Client: A phenylalanine sits in a loop of my target, a CRM domain-containing protein from Treponema, with helices alongside it. What does that site want from a minibinder?

The target sequence is: MIELTSKQRKILERHAQPLNPLAQIGKERFNEEQAAQISRLLDEHELVKVRYNIVRNMAEGENATDLKRELDKLIEQYTNSTHVRTIGNVAVFYRAAKEPENRKFEKELSKA

The starting binder is: SGSELQYRFVKIVMLITIRAVEKKKLSKEKKEELQKMLRELISDGEEDAKEKGDEKITKEFKEMKKYLDAKFKELLSQ

Here is the predicted structure of the unmutated complex.
């Protein structure tokens, strides 16, 4: 996973704003199969929103914040991606495509 | 292992839920409901680890279930 500067984060946040979540963390499972699914979405889209449905069912207030923070870390670790931001119960992750010709954001991020 | 992420996920959910129960002064009925929910989540994880042949993680889930039950025995006595 890479570190992003503040400017790079804002660029990715702007690109992420119109996106719909393509993945979710439900109440029953977050295992290696779900992480692999998110990783395949990152390969295709580079920027992926994940909805934390379990948070709505399990936690409020500071407990919800703690749970979201831990989920952000787990997803980063098991998808080798970078957490961009979480607002409400939706988190955004970034990973550059493996093949350079498929990278959509690299040029803009390198100029930031 | 193929079961380590599920274990870490379940453990996080359990520990955060226990912390919330300690803070909120919930009814016995609500505490029992949360214990049942967490036991089911742990059992699902244990079954998944068994199916994958992950004996270490299977044992970890069994220990987590014992920890959950001991903790809620304490929380229900309040």
């Amino acid at each position: 996973m890479i570190e992003l500067t503040s400017k790079q984060r804002k660029i990715l946040e702007r690109h992420a704003q119109p996106l719909n979540p393509l993945a979710q963390i439900g109440k029953e499972r977050f295992n290696e199969e779900q992480a692999a699914q998110i990783s395949r979405l990152l390969d295709e889209h580079e920027l992926v929103k994940v909805r934390y449905n379990i948070v709505r069912n399990m936690a409020e207030g500071e407990n919800a914040t703690d749970l979201k923070r831990e989920l952000d870390k787990l997803i980063e670790q098991y998808t080798n991606s970078t957490h961009v931001r979480t607002i409400g119960n939706v988190a955004v992750f970034y990973r550059a495509a493996k093949e350079p010709e498929n990278r959509k954001f690299e040029k803009e991020l390198s100029k930031a | 292992s193929g079961s380590e992420l599920q274990y870490r996920f379940v453990k996080i959910v359990m520990l955060i839920t226990i912390r919330a129960v300690e803070k909120k002064k919930l009814s016995k009925e609500k505490k029992e409901e949360l214990q049942k929910m967490l036991r089911e989540l742990i059992s699902d994880g244990e079954e998944d680890a068994k199916e994958k042949g992950d004996e270490k993680i299977t044992k970890e889930f069994k220990e987590m279930k014992k920890y959950l039950d001991a903790k809620f025995k304490e929380l229900l006595s309040q």

Consultant: That phenylalanine is target F30. The binder's first helix lies across the site, with L5 and F9 against F30, while its second helix reaches target E28, R29 and M58. None of these binders has been made or assayed, so every structure and outcome is a prediction.

Client: What does I16V/R19K/M37D do to the starting binder?

Consultant: This mutant is predicted to bind better and becomes the best design so far. The smaller V16 stays against target N63 and L67 but leaves D66, while K19 preserves the salt bridge to D66. D37 gives up methionine's contact with target M58 and only grazes N57. These contacts don't explain the gain.

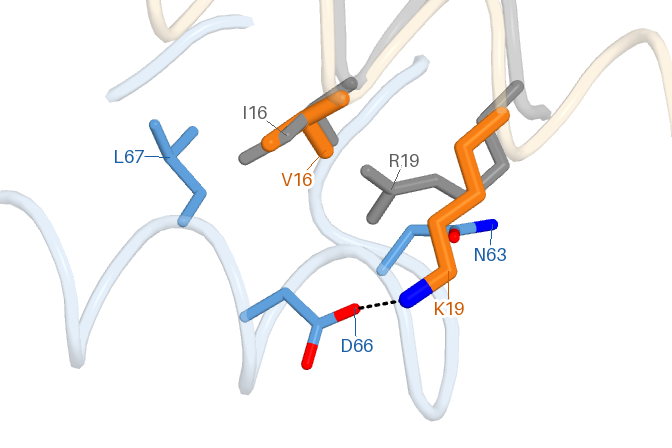
Binder I16V and R19K beside target N63, D66 and L67, with old side chains gray, new ones orange and target residues blue. Here and below, any dashes link polar atoms that lie close in one sampled model; the description keeps to bonds found in a majority of the models.

Client: Building on that, what about R8K/V16T/A20S?

Consultant: The substitutions are predicted to be neutral together and are not kept. K8 retains a hydrogen bond to target Y78 but loses arginine's bond to Q77. T16 trades target N63 for D66, and S20 leaves N63 too. These polar contacts seem to allow some variation.

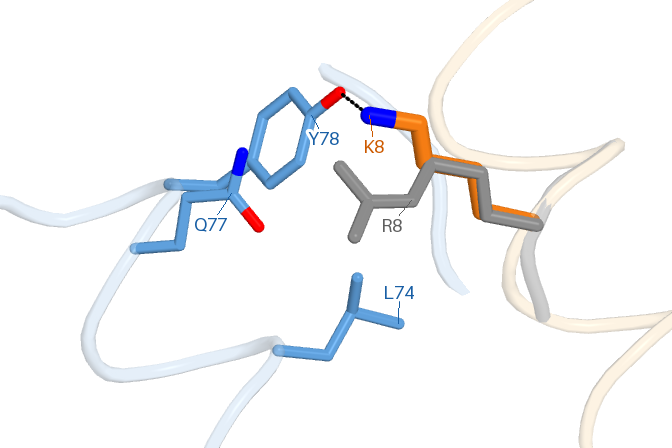
Binder R8K with target L74, Q77 and Y78.

Client: And Q6R/R8K/V13I?

Consultant: That mutant is predicted to bind worse, so it is dropped. Q6 hydrogen-bonds to the backbone of target E28 and F30, whereas R6 merely rests against N31. I13 shifts from target M58 to L67, and K8 again loses Q77. Since R8K also appears in a neutral mutant, the other substitutions are likelier culprits.

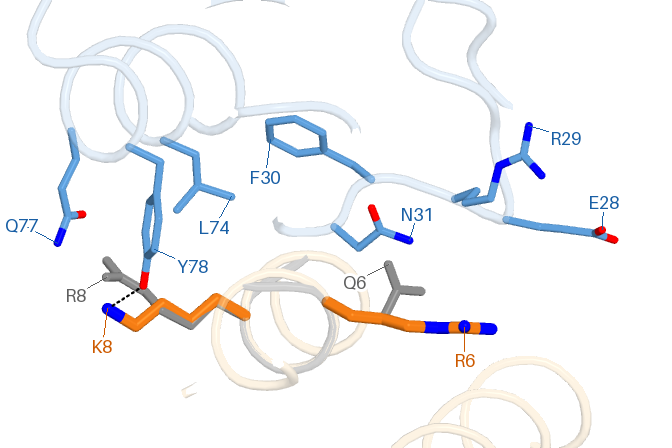
Binder Q6R and R8K with target E28, R29, F30, N31, L74, Q77 and Y78.

Client: How does K30R/L41M, in the second helix, fare?

Consultant: Binding is predicted to be better, making this the best design so far. Binder R30 hydrogen-bonds to the backbone of target N57, a residue the lysine also reached. Flexible M41 lies against target K27 instead of E28. Binder F9 and V13 now meet target I54, and D37 forms a salt bridge with K27. The helices may settle more snugly, though neither substitution can be credited alone.

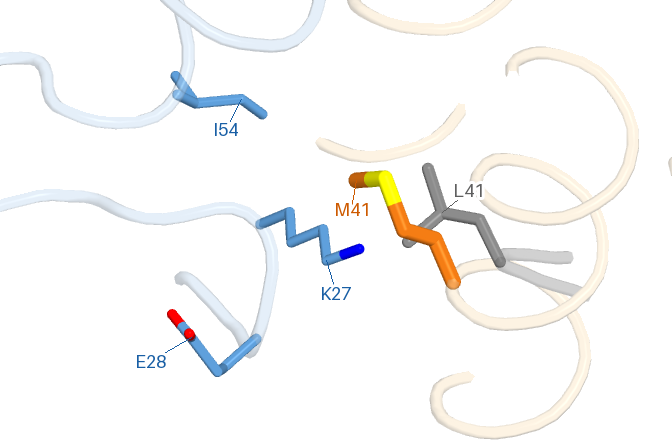
Binder L41M near target K27, E28 and I54.

Client: From there, what happens with L5M/R30A/K52Q?

Consultant: The combination is predicted to be strongly deleterious and is discarded. L5 nestles among target F30, N31, E32, L74 and Y78, with a backbone hydrogen bond to E32. M5 loses both L74 and that bond, perhaps because an unbranched chain fills the space differently. A30 cannot reach target N57, and Q52 loses a marginal contact with N31.

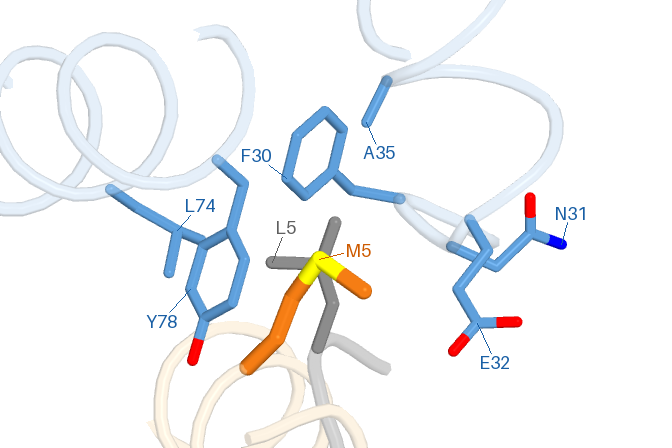
Binder L5M amid target F30, N31, E32, A35, L74 and Y78.

Client: What about the tryptophans of T17W/K24W?

Consultant: They are predicted to bind worse and are left behind. W17 leans on target M58, but binder L34 and D37 lose hold of it, suggesting that the ring crowds them out. In the binder's loop, W24 gives up lysine's hydrogen bond to the backbone of target E60 and only brushes N63.

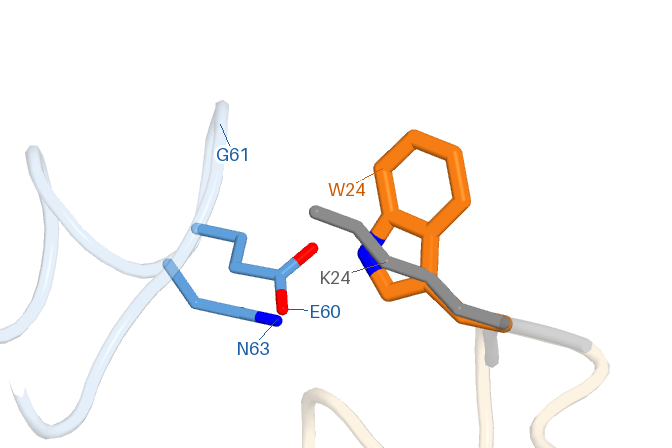
Binder K24W near target E60, G61 and N63.

Client: Does G2N/A20N make a difference?

Consultant: It is predicted to bind about as well, and the best design so far stands. Position 2 skims target E32 either way. N20 adds a hydrogen bond to target N63, while binder R8 loses its nonpolar contact with Y78 and F9 leaves I54. An exposed hydrogen bond competes with water, so it may be worth little.

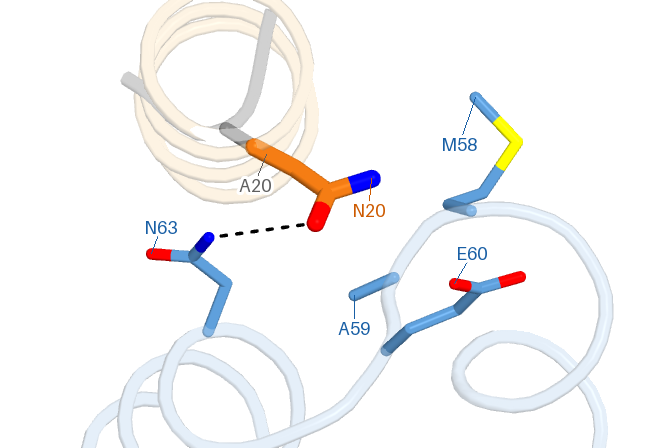
Binder A20N with target M58, A59, E60 and N63.

Client: What is the prediction for L5S/R30L?

Consultant: This pair is predicted to bind far worse and is not kept. S5 hydrogen-bonds to the backbone of target F30 but loses N31, E32 and L74. A small polar side chain probably leaves that largely hydrophobic hollow underfilled. L30 also abandons target N57, and binder L34 and D37 come away from M58, so either substitution could be costly.

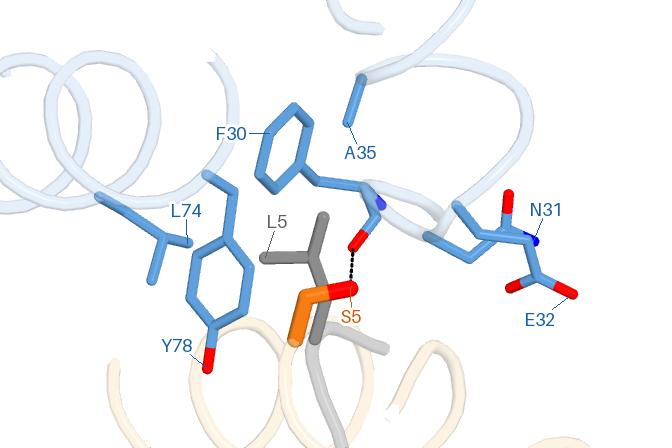
Binder L5S amid target F30, N31, E32, A35, L74 and Y78.

Client: And if the substitutions are F9L/T17I?

Consultant: They are predicted to be neutral and are not carried forward. L9 keeps target F30 and L71 and gains L74, but loses I25, R29 and I54. I17 makes fuller contact with target M58 and reaches A59. Either leucine is hydrophobic enough to stand in for the ring, or the isoleucine compensates.

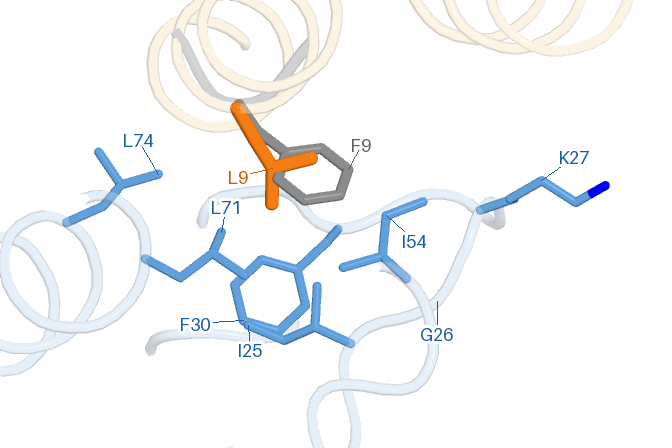
Binder F9L with target I25, G26, K27, F30, I54, L71 and L74.

Client: How about S1H/F9Y/R30H?

Consultant: Worse binding is predicted, so the design stays as it is. Y9 hydrogen-bonds to the backbone of target G26 and K27 but leaves I54. Binder H30 loses target N57, and H1 has no lasting contact. The salt bridge from binder D37 to target K27 disappears, and binder D44 comes near the like charge of target E28. The new bonds apparently cannot offset all this.

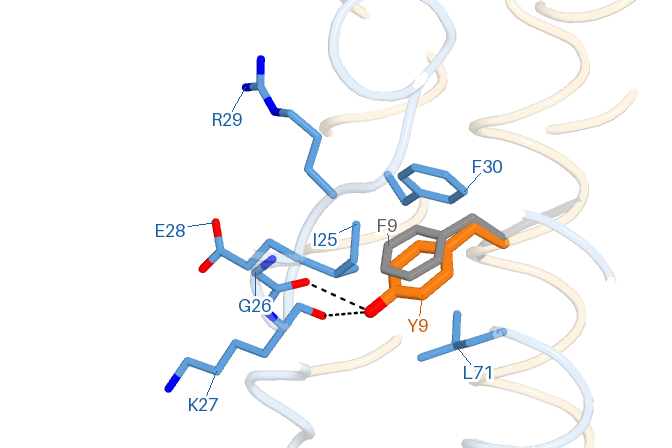
Binder F9Y with target I25, G26, K27, E28, R29, F30 and L71.

Client: What does E4Y/A20Y do?

Consultant: Predicted binding is essentially unchanged, and neither substitution is adopted. Y20 spreads over target A59, E60 and N63 and hydrogen-bonds to E60, so there is room for a large side chain. Y4 loses the backbone hydrogen bond to target E32, which may cancel any benefit.

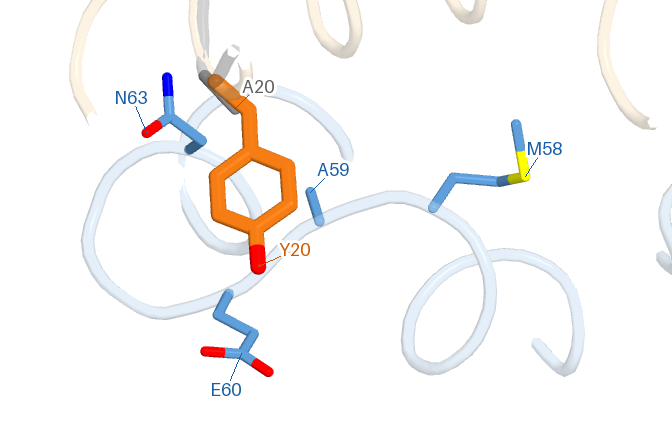
Binder A20Y with target M58, A59, E60 and N63.

Client: And A20H/L34T/D37A?

Consultant: This one is predicted to be deleterious and is set aside. H20 touches target N63, as alanine does. The shorter T34 and A37 both let go of target M58, and the salt bridge to K27 vanishes. Binder R30, L38 and M41 also lose contacts, suggesting that the second helix loosens as a whole.

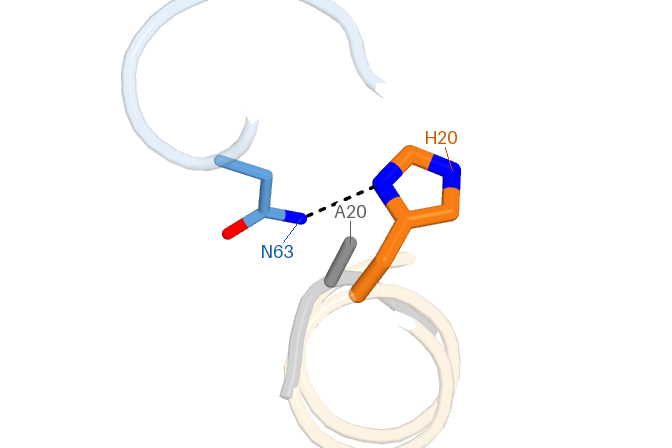
Binder A20H beside target N63.

Client: What comes of E4K/D37M?

Consultant: The mutant is predicted to bind much as before and is not retained. K4 loses the backbone hydrogen bond to target E32. M37 replaces the salt bridge with contacts along target K27, N57 and M58, while binder D44 pairs with target R29. Position 37 seems not to need a charge if it can still reach its neighbours.

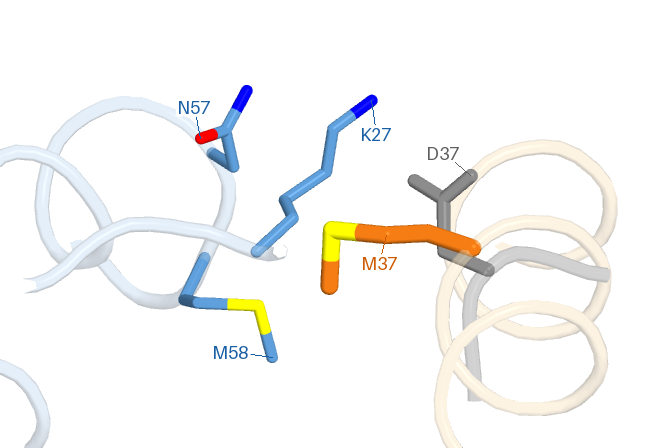
Binder D37M with target K27, N57 and M58.

Client: Does G2S/K52A matter?

Consultant: It is predicted to be neutral, leaving the best design so far in place. S2 only skims target E32, like the glycine, and A52 loses a faint contact with target N31. Both positions lie at the fringe, which probably explains the tolerance.

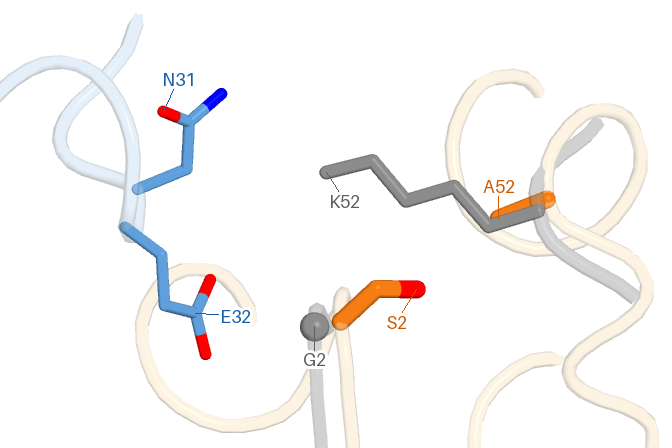
Binder G2S and K52A near target N31 and E32.

Client: What about L5A/K19R/M41F?

Consultant: Much worse binding is predicted, and the mutant is dropped. A5 keeps the backbone hydrogen bond to target E32 but cannot reach L74. R19 loses the salt bridge to target D66, and F41 leaves K27. Every replacement of L5 loses L74 and comes in a strongly deleterious mutant. That suggests leucine's fit matters, although other substitutions always accompany it.

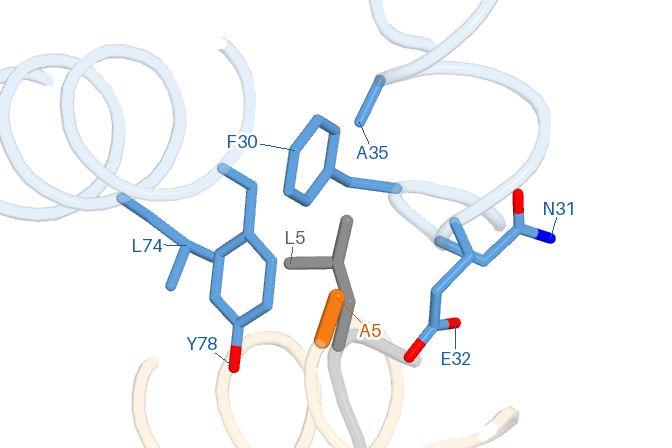
Binder L5A amid target F30, N31, E32, A35, L74 and Y78.

Client: How does F9R/T17E/A20Q fare?

Consultant: It is predicted to be strongly deleterious and is discarded. The binder has no reliable modelled placement, so its new contacts cannot be read. Arginine would put a charge where F9 meets the hydrophobic target residues I25, F30, I54 and L71, and E17 would put another beside M58. Burying charge is a plausible cause, but only an inference.

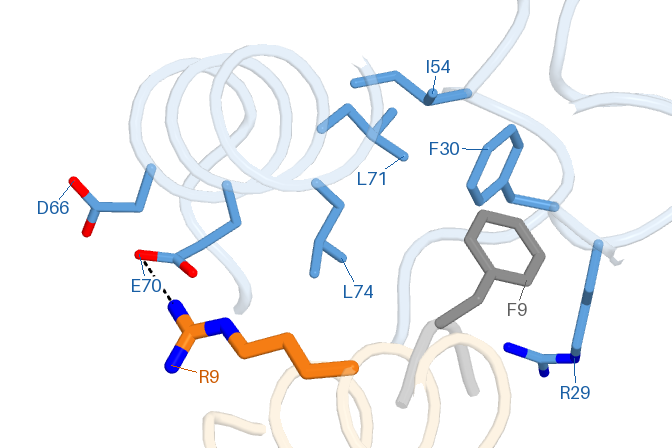
Binder F9R with target R29, F30, I54, D66, E70, L71 and L74.

Client: And A20M/D37V?

Consultant: These substitutions are predicted to be beneficial, giving a new best design so far. M20 extends beyond target N63 to A59 and E60. V37 gives up the salt bridge but sits against target K27 and M58. Binder T17 gains a hydrogen bond to the M58 backbone, and D48 a salt bridge to target R29. Nonpolar cover around M58 may help, but Y20 reaches the same residues in a neutral mutant, so reach alone is no explanation.

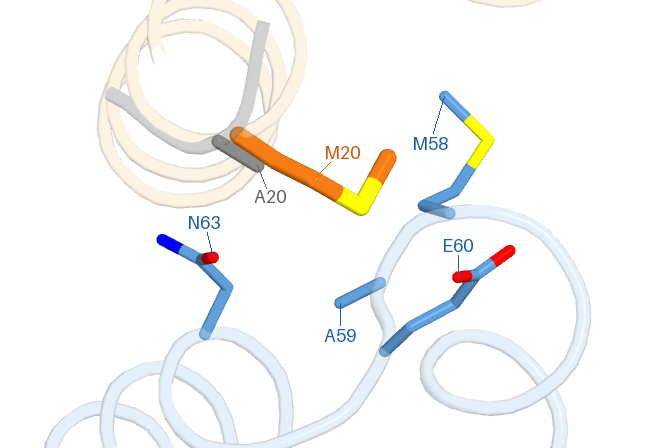
Binder A20M with target M58, A59, E60 and N63.

Client: On that design, what does Q6L/M41L do?

Consultant: It is predicted to bind far worse and is not kept. L6 still lies against target R29 and N31, but without an amide it cannot replace glutamine's hydrogen bonds to the backbone of F30 and N31. L41 swaps target K27 and I54 for E28, and binder R30 and L34 lose target N57 and M58. Both substitutions may contribute.

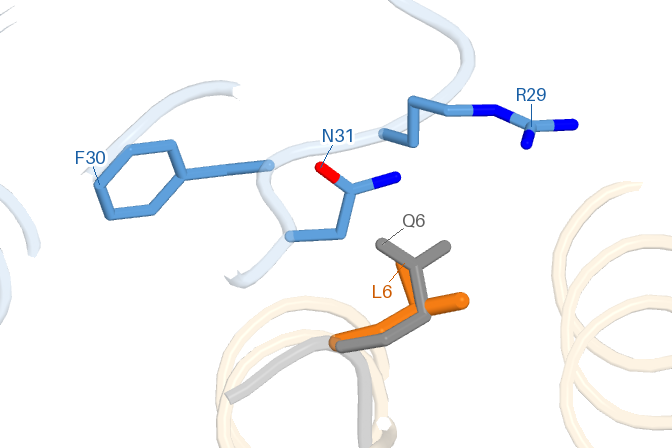
Binder Q6L with target R29, F30 and N31.

Client: Which design is best overall?

Consultant: The one carrying I16V/R19K/A20M/K30R/M37V/L41M relative to the start. It is predicted to bind far better than the starting binder, and its interface is modelled with confidence.

Its sequence is: SGSELQYRFVKIVMLVTIKMVEKKKLSKERKEELQKVLREMISDGEEDAKEKGDEKITKEFKEMKKYLDAKFKELLSQ

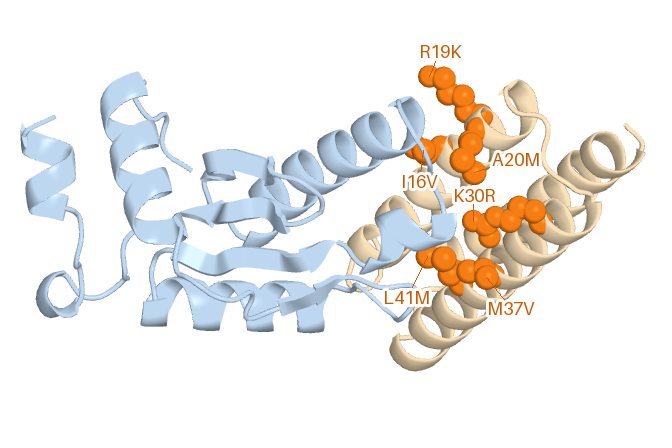
The final complex, with the target pale blue, the binder pale orange and side chains that differ from the start as orange spheres.

Client: So what does this target want from a binder?

Consultant: The predictions favor a hydrophobic face on the first helix, though no mutant isolates a single substitution. Leucine at binder position 5 fits between target F30, L74 and Y78. Position 9 suits phenylalanine, or possibly leucine, against F30 and L71, and I12, V13 and V16 continue that face.

Around it, they favor polar side chains with specific partners: Q6 for the backbone of the target's F30 loop, R8 for target Q77 and Y78, K19 for D66, and R30 for the N57 backbone. Near target K27 and M58, they favor moderately sized nonpolar groups, namely binder M20, L34, V37, L38 and M41. Binder positions 2, 4 and 52 appear tolerant.

The changes to avoid, judging by the predictions, are replacing L5, removing the amide of Q6, putting charge at position 9, crowding target M58 with tryptophan, and trimming the second-helix side chains that reach target N57 and M58.